Scientist: A glutamate sits at the edge of a hydrophobic patch on our target, an Asp23/Gls24 family envelope stress response protein from Eubacteriales.

The target sequence is: MDVRNSIDGSLQISNEVVAKIAKLAALEIDGVADVSSGSMQSVRGLLSKASLQKPVTVDLSDGVAVVQVHVIAKYGSKIMPVCAKVQENVKQTIQNMTGITVSRVDVIVAGLEEPAADQHK

The starting binder, a nanobody, is: QVQLVESGGGLVQVGGSLRLSCVVSGSITNMLLMGWYRQAPGKRREMVADITQLGRPLYAGSVKGRFTISRDNAKKTSYLQMNNVKPEDTGVYYCRLFSLLDYWGQGTQVTVSS

The two are predicted to dock like this:
């Protein structure tokens, strides 16, 4: 059941919206190639763990969010600084846009972008 | 409220160029994603290009290398530079904005003639 508690009008912020914000905030950080769990591309339907993993998960309770983001890092990037920038940007963007408090952002490096001969996307 | 207004559409010859603009008006603080979509007659609307708040562009494969998306956050405007246009680029081009909600413009017609 959706809760309506806005002052003038109704606005509800779902986990899906928070996850979309988190994905976009991670994608814009230099050093992030993609927001993807990586392992899901290996074996379709045979790895139940991989098939259940979403690249962004949000646990939102009582106005507080815990966010997990899986990233593919760009070839040659410094992983720890990139992850720190992702954590901070995801937290700040969610809080600024929604007013939801973000208590934790977990960044999981699910893979590295390989040097590609063909850059289709 | 929030409105998206496209401009710059029209008739262009094969191999030519056009620049589309989309101005966002109204009270909005975070324009997390701006983009351009297009719809040809008899086809569904398809993504052409997206650009994040900090300027990372993403392109459909069919336009990569020919089209360039950019944005000016101070002017609340996105641009689509269309170069080396082809007949298949013909369609109605829609501006998109994501900021908690999805917003769409009314569309601007681009027609590529030989």
């Amino acid at each position: 059941m959706d809760v309506r508690n806005s002052i003038d009008g109704s606005l509800q912020i779902s986990n899906e919206v928070v996850a979309k914000i988190a994905k976009l905030a991670a994608l814009e950080i230099d050093g992030v190639a993609d927001v993807s769990s990586g392992s899901m591309q290996s074996v379709r339907g045979l790895l139940s763990k991989a098939s259940l993993q979403k690249p962004v998960t949000v646990d939102l309770s009582d106005g507080v969010a815990v966010v997990q983001v899986h990233v593919i890092a760009k070839y040659g990037s410094k992983i720890m600084p990139v992850c720190a920038k992702v954590q901070e940007n995801v937290k700040q963007t969610i809080q600024n846009m929604t007013g939801i408090t973000v208590s934790r952002v977990d960044v999981i490096v699910a893979g590295l972008e390989e040097p590609a001969a063909d850059q289709h996307k | 409220q929030v409105q998206l207004v496209e401009s710059g559409g029209g008739l262009v010859q094969v191999g030519g160029s056009l620049r589309l603009s989309c101005v966002v008006s109204g009270s909005i603080t975070n324009m997390l994603l701006m983009g351009w979509y297009r719809q040809a007659p008899g086809k569904r609307r398809e993504m052409v290009a997206d650009i994040t708040q900090l300027g990372r562009p993403l392109y459909a494969g069919s336009v990569k290398g020919r089209f360039t998306i950019s944005r000016d956050n101070a002017k609340k405007t996105s641009y689509l530079q269309m170069n080396n246009v082809k007949p298949e680029d013909t369609g109605v081009y829609y501006c998109r904005l994501f900021s908690l909600l999805d917003y769409w413009g009314q569309g601007t017609q681009v027609t590529v003639s030989s």

How do they meet?

Colleague: Every structure and binding effect here comes from computation, not measurement. Numbered sequentially along each chain, without an antibody scheme, that glutamate is target E28, and it faces the binder's CDR2 loop. CDR1 and CDR3 cover target I21, L24 and M97, with target K20 alongside. Each mutant builds on the best design so far, the template.

Scientist: Binder F98 rests on target K20, I21 and L24, while binder S99 grazes target M97. Do F to M at position 98 and S to R at position 99 raise predicted binding?

Colleague: They don't; they lower it sharply. No reliable pose emerges, so contacts cannot show which mutation is responsible.

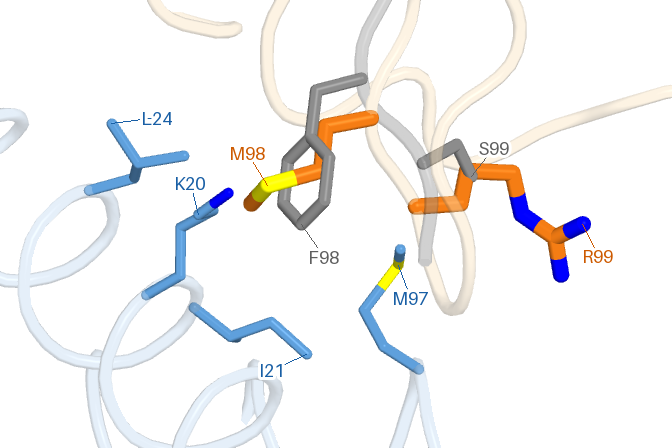
F to M at position 98 and S to R at position 99, old side chains gray and new orange, with target K20, I21, L24 and M97 in blue. Only one of the repeated predictions is pictured each time, with dashes for its possible hydrogen bonds; only those that persist from model to model count as bonds in the text.

Scientist: Binder T52 and L54 both touch target E28. Would T to I at position 52 with L to R at position 54 be a gain or a loss?

Colleague: A predicted gain, and this becomes the template. Binder I52 reaches target L24, L27 and E28, while binder R54 forms a salt bridge with target E28 and a hydrogen bond to target N89. Hydrophobic coverage and charge pairing may both contribute.

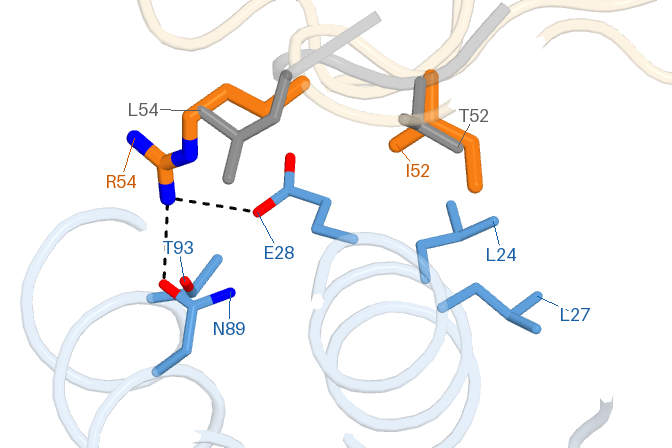
T to I at position 52 and L to R at position 54, with target L24, L27, E28 and N89.

Scientist: Binder I52 covers that patch, and binder R56 lies near the like charge of target K74. Will I to R at position 52 with R to F at position 56 bind worse?

Colleague: Yes, far worse in the prediction, with no dependable pose. A charge against the target's leucines could be costly, though the other mutation may matter too.

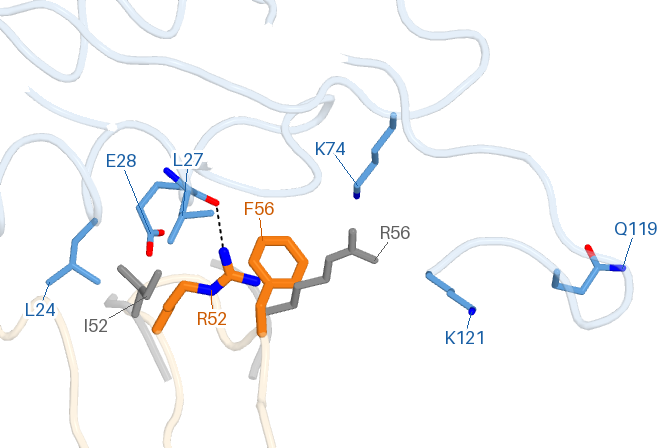
I to R at position 52 and R to F at position 56, with target L24, L27, E28 and K74.

Scientist: Binder R56 and R96 sit near target K74 and K20, respectively. With R to G at position 56 and R to I at position 96, does the mutant bind less well than the template?

Colleague: Yes, predicted binding is far weaker, and the placement is uncertain. Any relief from repulsion seems outweighed, perhaps by losing binder R56's hydrogen bonds to the backbone of target V32 and A33.

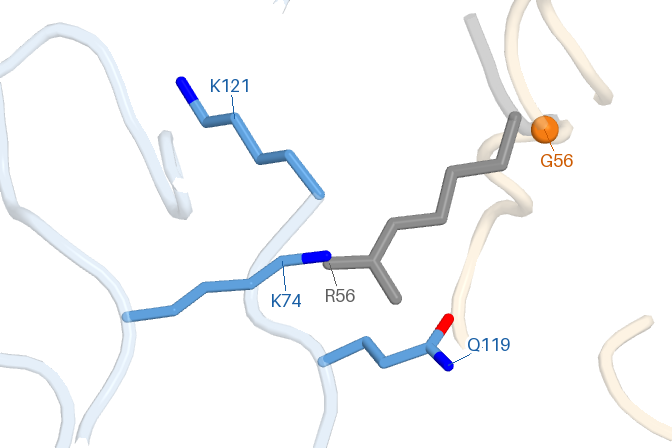
R to G at position 56, overlaid on the earlier pose, with target K74, Q119 and K121.

Scientist: Consider L to N at position 33 and I to L at position 52, where both old residues contact target L24. Does that raise, lower or preserve binding?

Colleague: It lowers predicted binding. Binder N33 still meets target L24, but binder L52 keeps only target L27 and E28. Poorer hydrophobic cover for target L24 is a plausible cause.

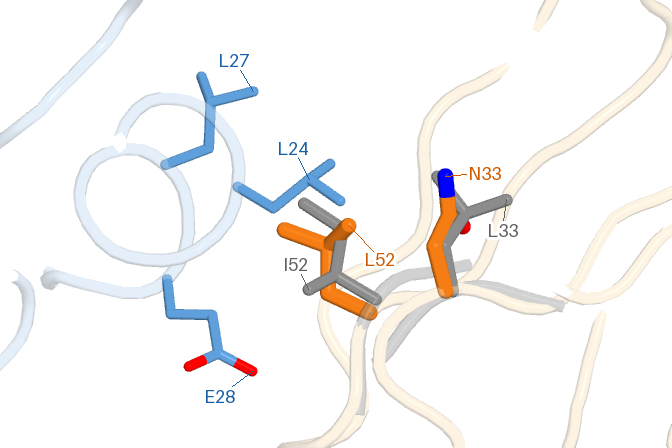
L to N at position 33 and I to L at position 52, with target L24, L27 and E28.

Scientist: Binder L32 nestles among target I21, L24, T93 and M97, and binder Q53 brushes target E28. Is binding lost with L to I at position 32 and Q to Y at position 53?

Colleague: Yes, computed binding declines steeply, leaving no trustworthy pose. Isoleucine branches closer to the backbone and may fit that hollow poorly, or tyrosine may crowd CDR2.

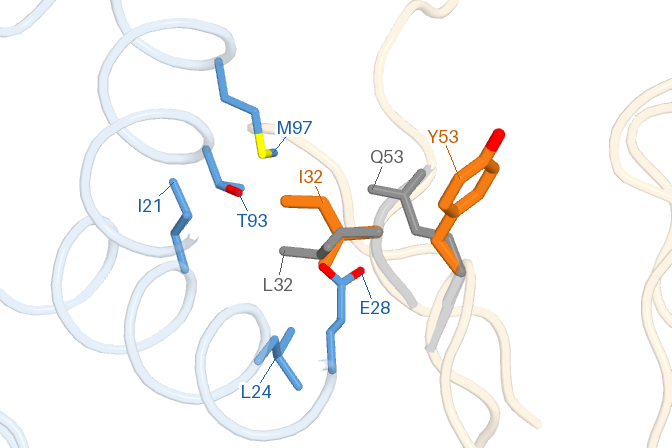
L to I at position 32 and Q to Y at position 53, overlaid on the earlier pose, with target I21, L24, E28 and M97.

Scientist: Target K20 has binder R96 nearby and a salt bridge with binder D102. Say whether R to F at position 96 with D to I at position 102 raises binding.

Colleague: It doesn't; predicted binding falls greatly, and the complex is poorly defined. Removing the lysine's acidic partner is one possible reason.

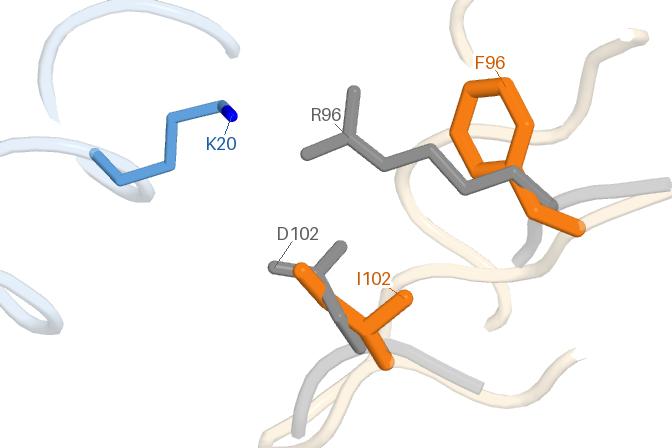
R to F at position 96 and D to I at position 102, with target K20.

Scientist: Binder L58, in CDR2, has no consistent contact with the target. Would L to F at position 58 be a gain or a loss?

Colleague: A modelled gain, so F58 joins the template. Its ring reaches target L27, the pose shifts, and binder Q53 and R56 gain hydrogen bonds with target E28 and L27, respectively. The larger side chain may help seat the whole loop.

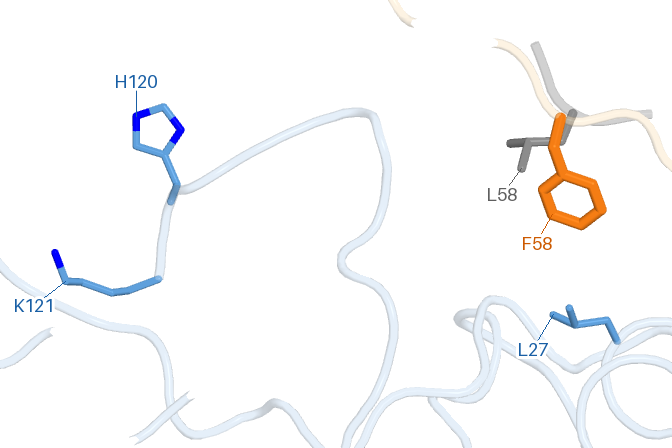
L to F at position 58, with target L27, H120 and K121.

Scientist: Binder I52 now touches target L27 and E28, and binder R54 pairs with that glutamate. Is a mutant with I to T at position 52 and R to F at position 54 going to bind worse?

Colleague: Yes, it is expected to. Binder T52 hydrogen-bonds to target E28 and binder F54 lies against it, which apparently cannot replace the salt bridge and the contact with target L27.

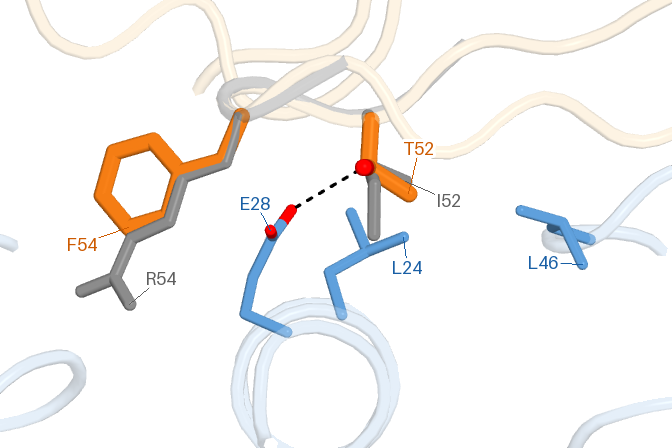
I to T at position 52 and R to F at position 54, the old binder overlaid on the new pose, with target L24, E28 and L46.

Scientist: Binder N30, in CDR1, leans on target M97. Does N to F at position 30 leave it binding less well than the template?

Colleague: No, about as well by prediction, so the template stays. The ring adds target N96, but the pose moves and binder Q53 loses its backbone hydrogen bond to target E28. These effects may cancel.

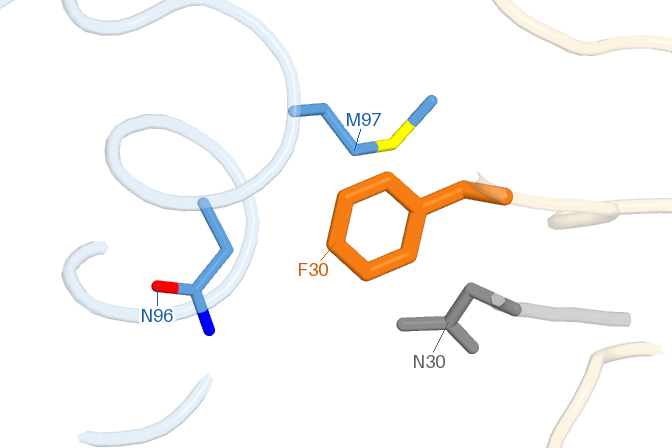
N to F at position 30, with target N96 and M97.

Scientist: Consider S to W at position 99, where the serine only skims target M97. Does it raise, lower or preserve binding?

Colleague: It lowers computed binding greatly. Tryptophan settles against target M97, while binder R56 loses its hydrogen bond to target A33 and nears target K74. Bulk in CDR3 may disturb CDR2, though the contacts hardly explain so large a drop.

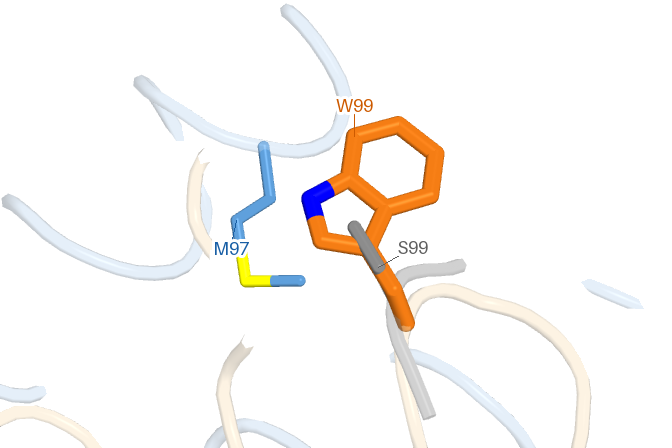
S to W at position 99, with target M97.

Scientist: Binder Q53's backbone bonds to target E28, and binder L100 lies on target M97. Is binding lost with Q to N at position 53 and L to D at position 100?

Colleague: Yes, predicted binding plunges, with no convincing pose. A carboxylate is costly to bury beside methionine, making aspartate the likelier culprit, although its effect is not isolated.

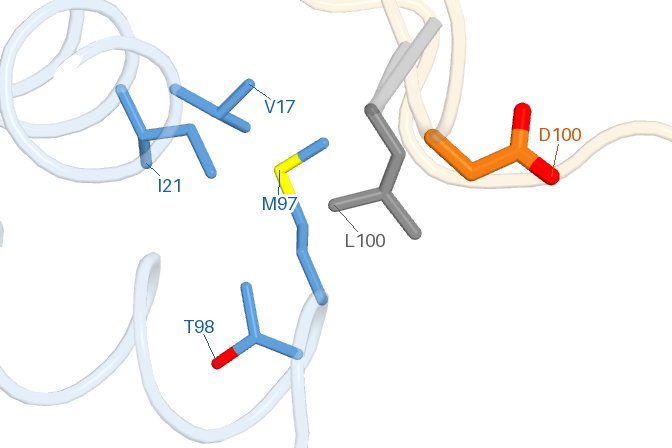
L to D at position 100, overlaid on the earlier pose, with target V17, I21, M97 and T98.

Scientist: Binder Q53 has that same backbone bond, and binder R96 remains near target K20. Do Q to R at position 53 and R to S at position 96 raise binding?

Colleague: They do in the prediction, and both enter the template. Binder R53 forms a salt bridge with target E28 and a hydrogen bond to target T93, while binder S96 makes no lasting contact. Added attraction, reduced repulsion or both could account for it.

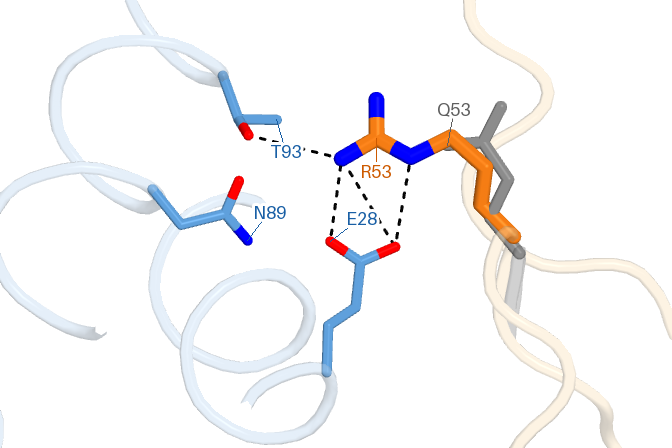
Q to R at position 53, with target E28, N89 and T93.

Scientist: Binder F98 spans target K20, I21 and L24. Would F to I at position 98 be a gain or a loss?

Colleague: A predicted loss. Isoleucine keeps only target K20, and binder L32, I52 and R56 also lose contacts. The ring's reach seems to support the surrounding interface.

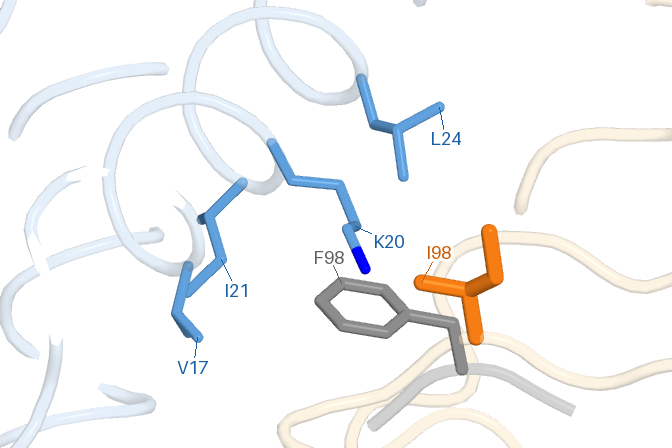
F to I at position 98, with target V17, K20, I21 and L24.

Scientist: Binder R53 and R54 both form salt bridges with target E28. Will R to Q at position 53 with R to K at position 54 bind worse?

Colleague: No, about equally as modelled, and the template is unchanged. Binder Q53 grazes target E28 and binder K54 rests against it, without the salt bridges or hydrogen bonds. The contacts don't explain this tolerance, which hints that removing binder R96 mattered in the earlier gain.

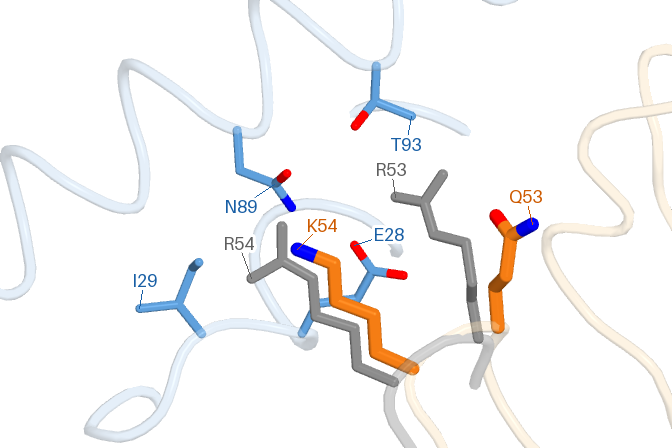
R to Q at position 53 and R to K at position 54, with target E28, N89 and T93.

Scientist: Binder F58 now only brushes target L27, while binder F98 covers target K20, I21 and L24. With F to L at position 58 and F to Y at position 98, is binding weaker than the template's?

Colleague: Yes, it is computed to be much weaker. Binder L58 loses touch with the target, binder Y98 misses target I21, and binder R54 loses its salt bridge. The hydroxyl may suit this patch poorly, but an earlier gain is also being undone.

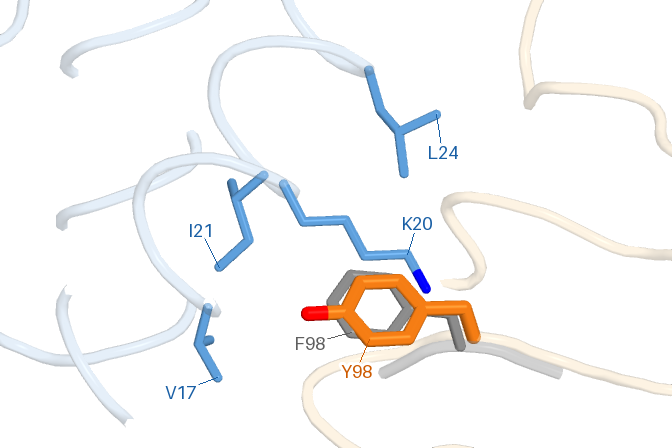
F to Y at position 98, with target V17, K20, I21 and L24.

Scientist: Consider F to P at position 98 and L to W at position 100, replacing that same ring and the leucine on target M97. Is binding raised, lowered or preserved?

Colleague: Predicted binding is greatly lowered. Binder W100 reaches target V17, I21 and M97, but binder P98 disengages and binder D102 loses its bridge to target K20. Proline may distort CDR3, or tryptophan may displace it.

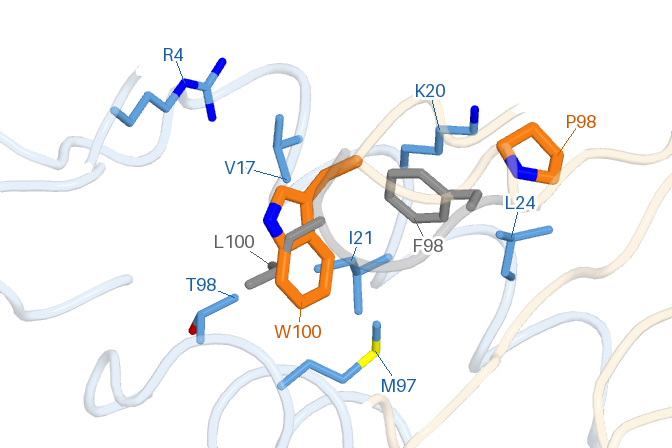
F to P at position 98 and L to W at position 100, with target V17, K20, I21, L24 and M97.

Scientist: Binder I52 contacts target L24, L27 and E28, and binder R53 bonds with target E28 and T93. Is binding lost with I to T at position 52 and R to L at position 53?

Colleague: Yes, modelled binding declines. Each new residue only hydrogen-bonds to target E28, the leucine through its backbone. Threonine again leaves the target's leucines, which probably contributes.

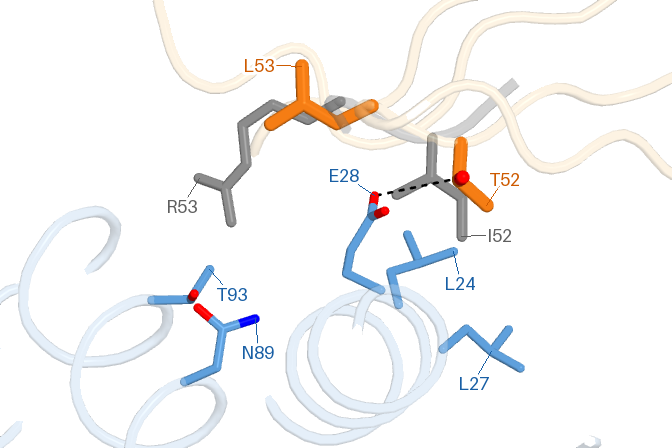
I to T at position 52 and R to L at position 53, with target L24, L27, E28 and T93.

Scientist: Binder L33 touches target L24, and binder L100 touches target M97. Say whether L to M at position 33 with L to P at position 100 raises binding.

Colleague: It doesn't; predicted binding is flat, and the template stands. Both replacements keep those contacts, suggesting room for other nonpolar shapes.

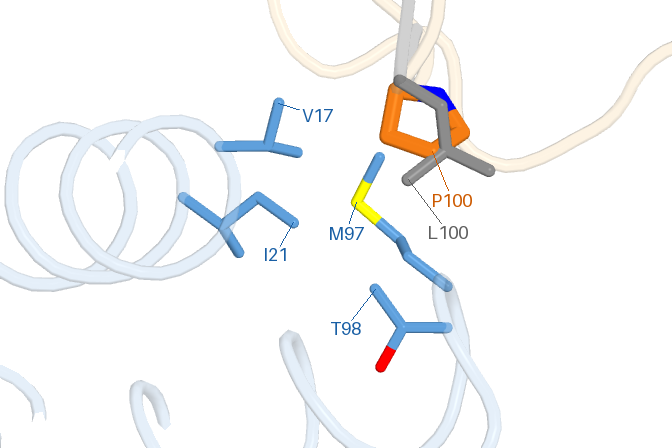
L to P at position 100, with target V17, I21, M97 and T98.

Scientist: Which design is best overall?

Colleague: The template carrying I52, R53, R54, F58 and S96, which is predicted to bind far better than the start.

Its sequence is: QVQLVESGGGLVQVGGSLRLSCVVSGSITNMLLMGWYRQAPGKRREMVADIIRRGRPFYAGSVKGRFTISRDNAKKTSYLQMNNVKPEDTGVYYCSLFSLLDYWGQGTQVTVSS

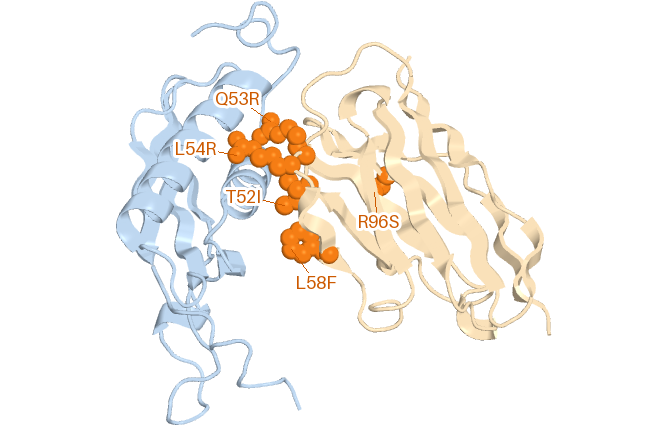
The final complex, target pale blue and binder pale orange, with side chains that differ from the start as orange spheres.

Scientist: What does this target want from a binder?

Colleague: The predictions favor hydrophobic cover over target I21, L24, L27 and M97. Single mutations support phenylalanine at binder positions 58 and 98. Paired mutations suggest keeping binder L32 and I52, with nonpolar residues at 33 and 100.

Around that core, the favored design sets binder D102 against target K20, has a small neutral residue at binder position 96, and uses binder R56 to hydrogen-bond to the backbone of target L27, V32 and A33. Arginines at binder positions 53 and 54 suit target E28, though glutamine and lysine together do about as well.

The predictions argue against tryptophan at binder position 99 and, less certainly, against charged or polar side chains on the hydrophobic patch. They favor added contacts when the existing interface stays seated.